Client: The target is dihydroorotate dehydrogenase from Alphaproteobacteria: MNLVYKICSKDEWDKAILNKFYGGSEIDNKDGFIHLSTKKQLNETVTKHFRGKKNLLVISFSTKKIRDNIKWEVSRNGDLFPHYYGNLETKFAEKTYNLHLNANGIHEFPENFFS

The starting design is a 94-residue minibinder: MTEEERLREIERVFLRHFRRGLPPDAAEMAGEILESFLEDGMPPEDVEPVEMTDEELEAIIEMFQEMSRRGLVRKNDAEGMIAHARALARRKKQ

Predicted starting complex, target first:
Amino acid sequence: MNLVYKICSKDEWDKAILNKFYGGSEIDNKDGFIHLSTKKQLNETVTKHFRGKKNLLVISFSTKKIRDNIKWEVSRNGDLFPHYYGNLETKFAEKTYNLHLNANGIHEFPENFFS
Amino acid sequence: MTEEERLREIERVFLRHFRRGLPPDAAEMAGEILESFLEDGMPPEDVEPVEMTDEELEAIIEMFQEMSRRGLVRKNDAEGMIAHARALARRKKQ
């Protein structure tokens, strides 16, 4: 499956649904593109940038449906990350998952998400 | 241009660059990158780094650039293909 993912707060996504477009987080807007992740990149992204944050969602998007706006760009570690340039239409979301924060402060993905 | 014609032209460009002297392992790497972007719109996750000279890497880059210039692949895809080839290339001394 050829999916990329956005992690954002439920509040951000609820506003995006009303507007029909997701415009990005504060960091996304500073950088000039919406930061996305592959499935393999999700755990590191959560740990590095979202530690302890509540009410998070993980939203999947098909690369084929949004490919015209995706650029695969190298991070300082040499890995390619998917960056979305423009406003991301919420109708292209495939699935939305709740990212639970457990009592130990560790985020939990749904059962079998990584299987 | 039909999808079948486009894919045939992509294959012709690839084979021409291979015949000009890309080593088999570099050609295999470039082919896996190309296939992943064509089919999935994303870089492959399981391709191992390949030792190559700077000239061999530049030949791969020129191949992807030609595909982009001829409209055979999307510009953003070609840029991603090039970036991934650079990340997988391990430079060797001649």

Where do they meet?

Consultant: Binder F37, M42 and P43 gather around target W72, while binder P43, A83 and H84 touch target L80. Both target residues lie on strands. On a target helix, R67 and D68 form salt bridges with binder D77 and R74, respectively. All structures and binding effects here are computed predictions, not measurements.

Client: True or false: M42K weakens the binder.

Consultant: True, predicted binding weakens. The loop methionine rests against target N2, T38 and W72, and with lysine no reliable pose emerges. A charge probably suits this partly nonpolar spot poorly.

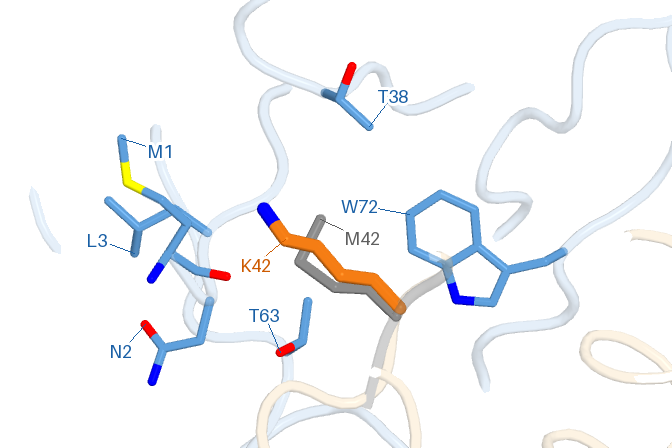
M42K near target N2, T38 and W72, with the old side chain gray, the new one orange and target residues blue. Here and below, any dashes link polar atoms that lie close in one sampled model; a bond that most other predictions lack is treated as absent in the text.

Client: True or false: P43L, R74Q and N76Y together strengthen binding.

Consultant: False; it is predicted to be much weaker. The binder's placement becomes uncertain, putting in doubt proline's packing on target W72 and L80 and both polar links to target D68. No single mutation can be blamed.

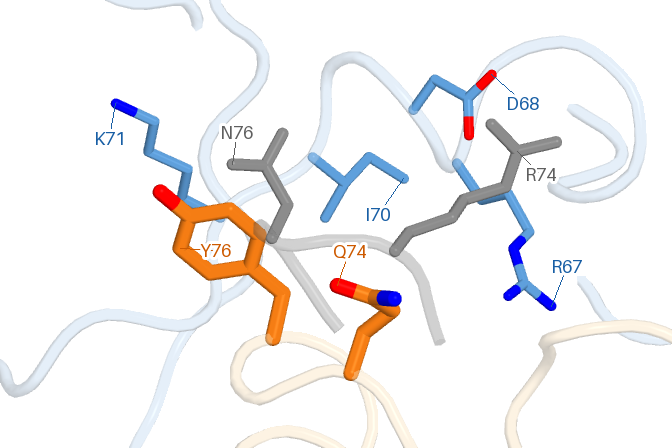
N76Y and R74Q beside target R67, D68 and K71.

Client: Is binding lower or higher after R74E, D77E and G80Y?

Consultant: Far lower in the prediction, with no dependable pose. Glutamate at 74 may repel its former partner, target D68, and tyrosine may not fit where glycine grazes target W72 and L80.

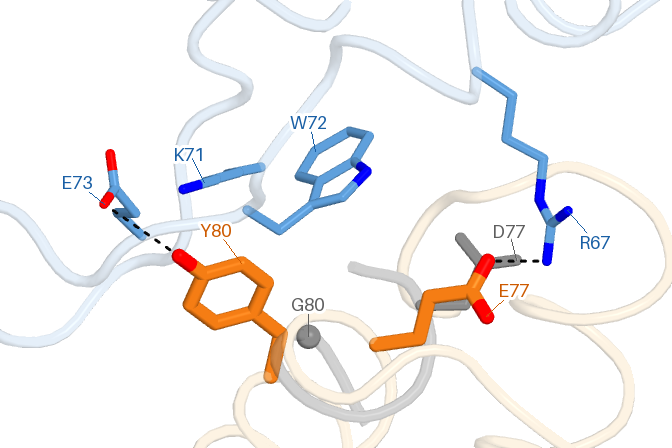
G80Y and D77E with target R67, K71 and W72.

Client: Would H84L be worth keeping?

Consultant: Yes, modelled binding improves, making this the best design so far. This helix 4 position still touches target L80, though binder A83 eases off it. Leucine plausibly matches that hydrophobic neighbor better than polar histidine does.

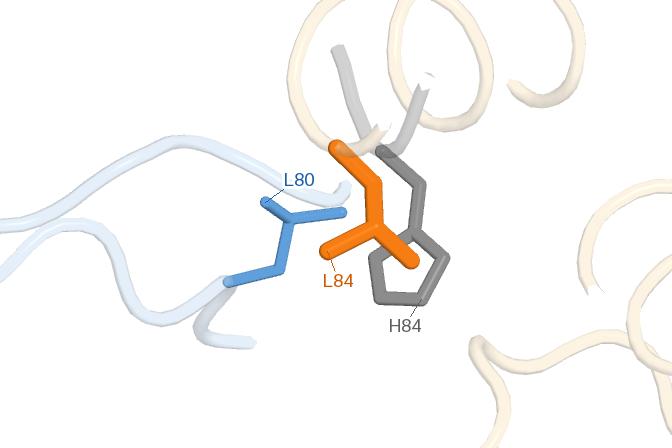
H84L next to target L80.

Client: Does the variant with R74K and D77E retain less affinity than the best design so far?

Consultant: No, it is expected to hold more, and both mutations stay. The salt bridges to target D68 and R67 persist, and binder N76 gains a hydrogen bond to the target R67 backbone while leaving target K71. Position 74 no longer holds a positive charge close to that arginine, which may help.

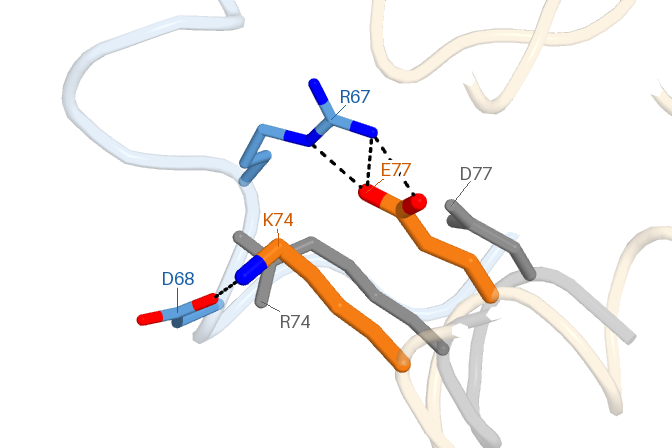
R74K and D77E facing target R67 and D68.

Client: Assess whether M42V damages binding.

Consultant: It does; predicted binding suffers. Valine keeps methionine's current partners, target N2, T63 and W72, but binder E45 stops touching target K40. The shorter, branched side chain may fill the space less well.

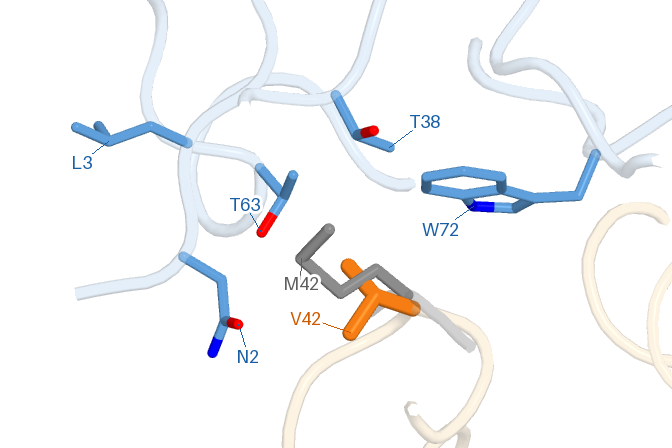
M42V among target N2, T63 and W72.

Client: True or false: P43D makes a weaker binder.

Consultant: True, far weaker by prediction, with no settled pose. Aspartate probably puts an unwelcome charge where proline lies against target W72 and L80, and may also loosen the loop.

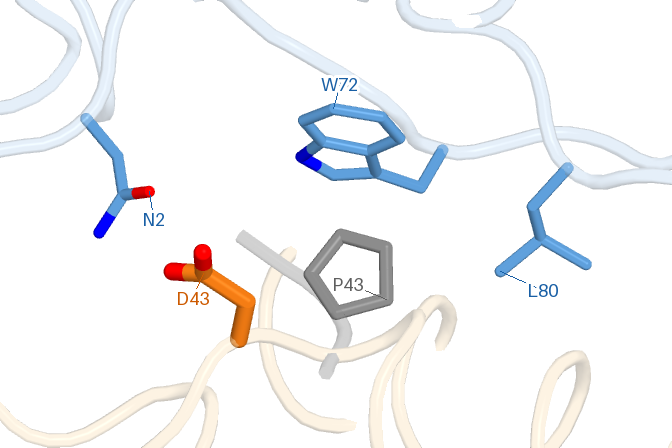
P43D overlaid on the earlier pose, by target W72 and L80.

Client: True or false: H17Y with E77D strengthens binding.

Consultant: False; computed binding drops sharply. Neither residue at 17, in helix 1, steadily touches the target. Aspartate still pairs with target R67, but binder N76 trades its bond to that residue's backbone for contact with target K71. These small shifts hardly explain so large a loss.

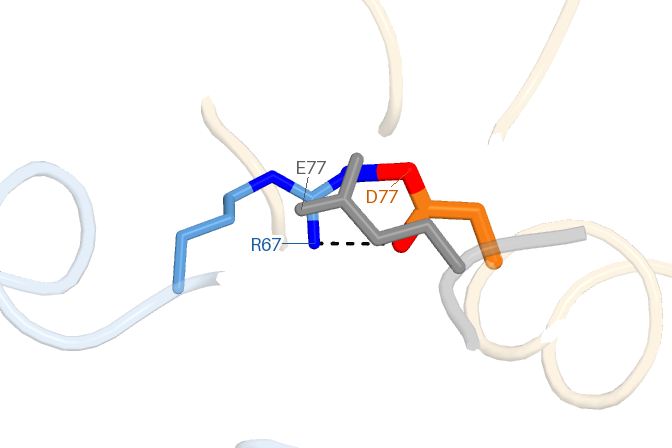
E77D opposite target R67.

Client: Is binding lower or higher after G80K?

Consultant: Much lower, as modelled, and the binder cannot be placed reliably. This helix 4 glycine only brushes target W72 and L80, so there may be no room for a long, charged side chain.

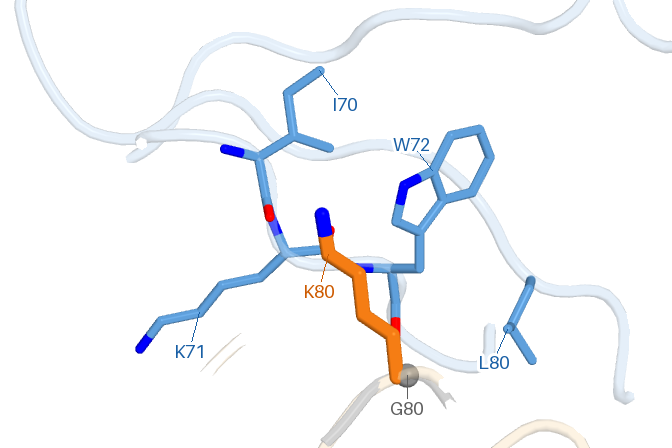
G80K overlaid on the earlier pose, near target K71, W72 and L80.

Client: Would D25E, A85V and A87M be worth adopting?

Consultant: Yes, predicted binding improves, and all three carry forward. Alanine 87 scarcely reaches target G78, whereas methionine lies against target V74, D79 and L80. Binder L38 also gains a backbone hydrogen bond to target R67, while binder D40 loses a hydrogen bond to target N2. Positions 25 and 85 make no lasting contact, so methionine is the likeliest contributor, though it is not tested alone.

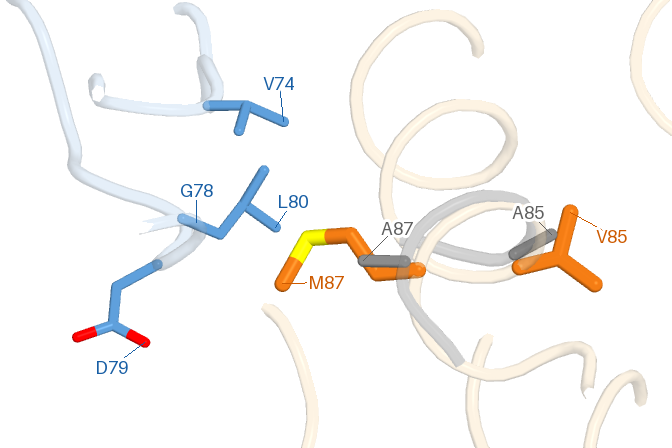
A87M and A85V with target V74, G78, D79 and L80.

Client: Does the N76M variant retain less affinity than the best design so far?

Consultant: Yes, it is predicted to retain less. Asparagine hydrogen-bonds to the target backbone at R67 and I70. Methionine's side chain cannot, and leans on target N69 and K71 instead. Contacts gained elsewhere apparently fail to compensate.

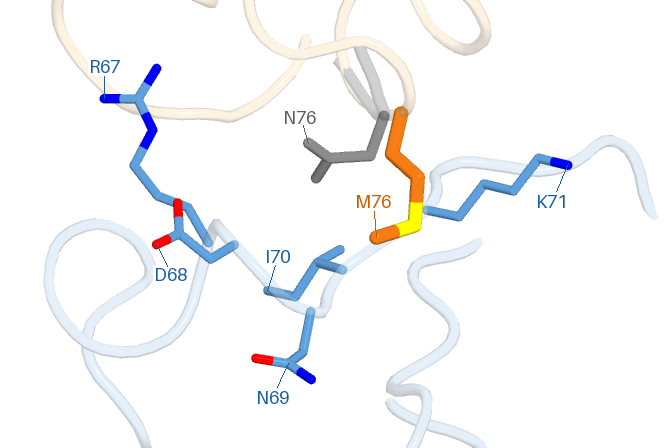
N76M alongside target R67, N69, I70 and K71.

Client: Assess whether G41I, E45R and E77D damage binding.

Consultant: They do; modelled binding suffers badly, and the pose is uncertain. Isoleucine may distort the loop where glycine makes a backbone hydrogen bond to target W72. Arginine at 45 would also face target K40 with a like charge, in place of a salt bridge.

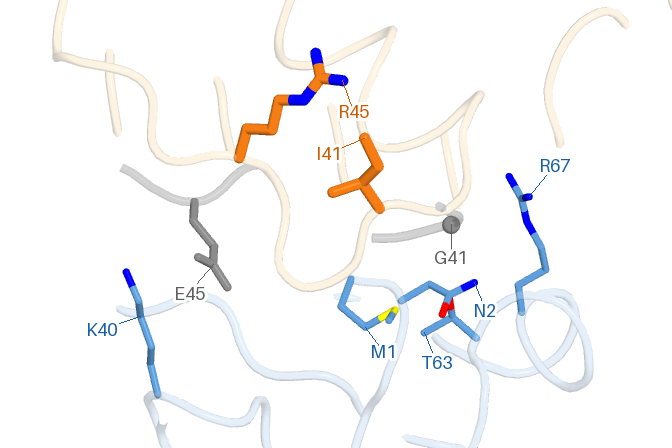
G41I and E45R overlaid on the earlier pose, near target N2, K40 and T63.

Client: True or false: M42K with E77D weakens binding.

Consultant: True, and the predicted loss is large. Lysine keeps target W72 but loses target N2 and T63. The salt bridge from 77 survives, yet binder L38, K74 and N76 all lose contacts with target R67. Both mutations may contribute.

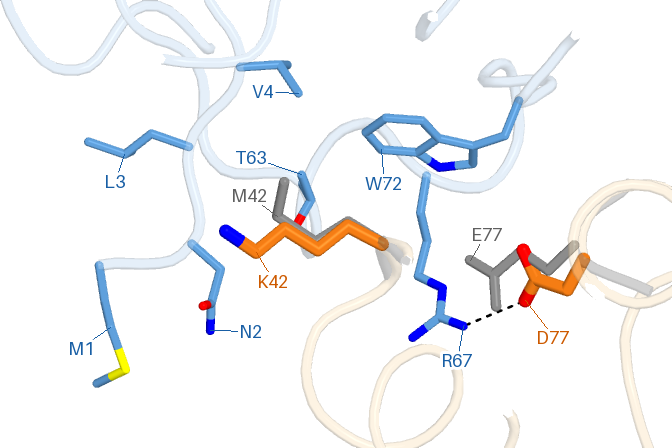
M42K and E77D with target N2, T63, R67 and W72.

Client: True or false: G80W, L84Y and M87Y strengthen binding.

Consultant: False; expected binding falls steeply, with no trustworthy pose. All three positions face target L80, and three aromatic side chains probably overcrowd that patch.

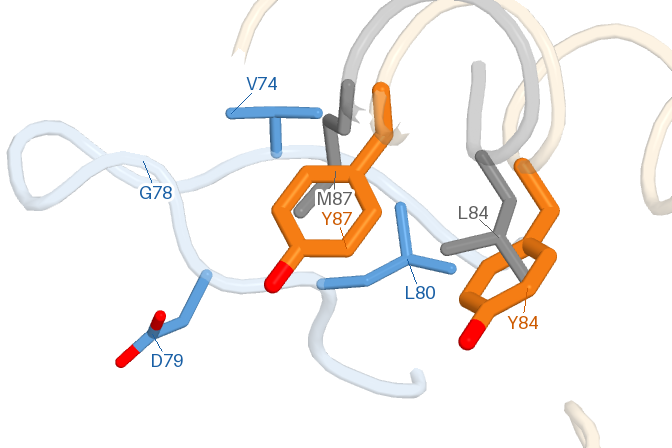
M87Y and L84Y around target V74, D79 and L80.

Client: Is binding lower or higher after E45D?

Consultant: Neither; the prediction is essentially the same, so glutamate stays. Aspartate touches target K40 without the salt bridge, and binder L38 loses its bond to target R67. Neither link seems decisive here.

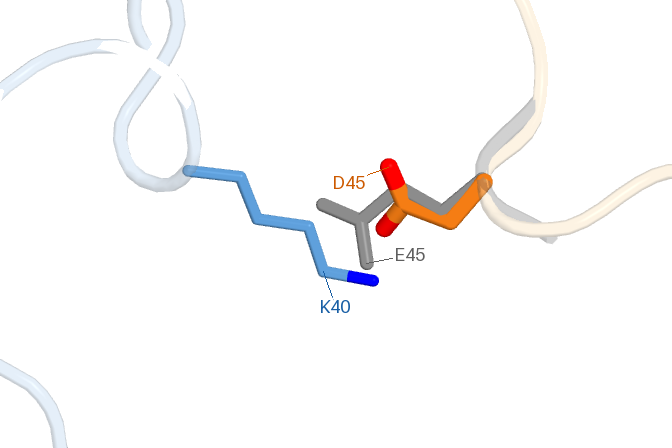
E45D beside target K40.

Client: Would F37L with A83G be worth keeping?

Consultant: No, predicted binding declines greatly, leaving no clear pose. Phenylalanine in helix 2 rests on target W72 and makes a backbone hydrogen bond to target R67, while alanine lightly touches target W72, V74 and L80. Shrinking both may remove packing, and glycine may destabilize helix 4.

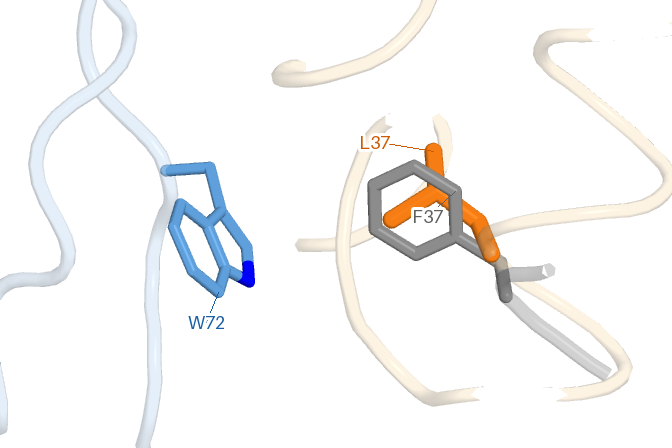
F37L next to target W72.

Client: Does the variant with D40N, D46G and E77D retain less affinity?

Consultant: Yes, far less, as computed. Asparagine adds a hydrogen bond to target N2, but glycine gives up a salt bridge to target K40. Position 77 still pairs with target R67, while binder L38, K74 and N76 again lose their hold on it. Those losses plausibly outweigh the gain.

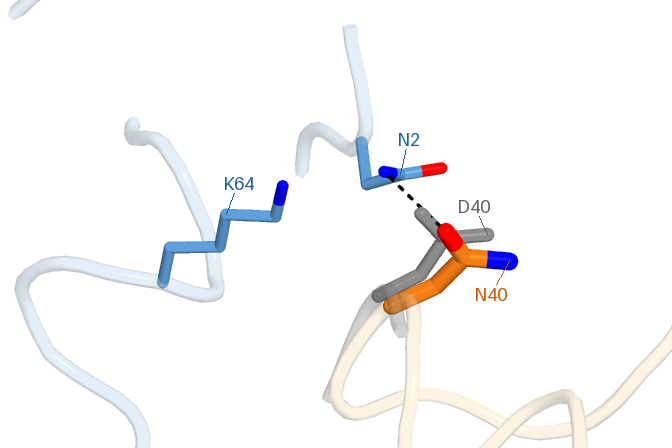
D40N near target N2 and K64.

Client: Which design comes out best overall?

Consultant: The one carrying D25E, R74K, D77E, H84L, A85V and A87M, predicted to bind far better than the start through a confidently modelled interface: MTEEERLREIERVFLRHFRRGLPPEAAEMAGEILESFLEDGMPPEDVEPVEMTDEELEAIIEMFQEMSRRGLVKKNEAEGMIALVRMLARRKKQ

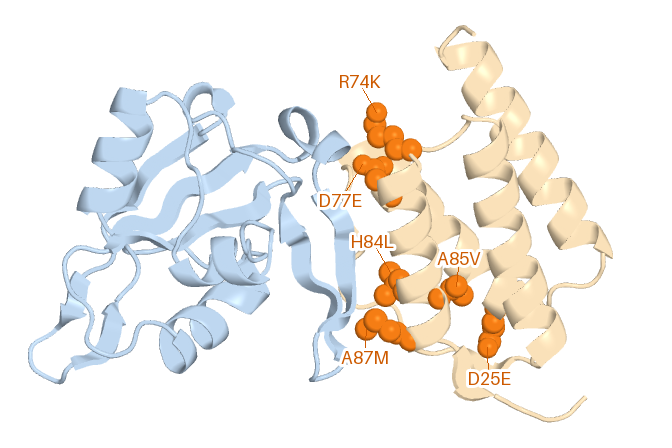
The final complex, with the target pale blue, the binder pale orange and side chains changed from the start as orange spheres.

Client: What does this target want from a binder?

Consultant: The predictions favor close nonpolar packing over target W72, V74 and L80. The binder supplies it with aromatic F37, flexible M42, rigid P43 and aliphatic L84 and M87, while keeping glycine at 41 and 80.

Around that patch, they favor binder N76 bonding to the target backbone, and binder K74 and E77 pairing with target D68 and R67. Acidic binder residues 45 and 46 face target K40, and either acid serves at 45.

They disfavor lysine or valine at binder position 42, aspartate at 43, methionine at 76 and bulk at 80. Every variant returning 77 to aspartate also fares much worse, though always alongside other mutations, so glutamate looks the safer choice.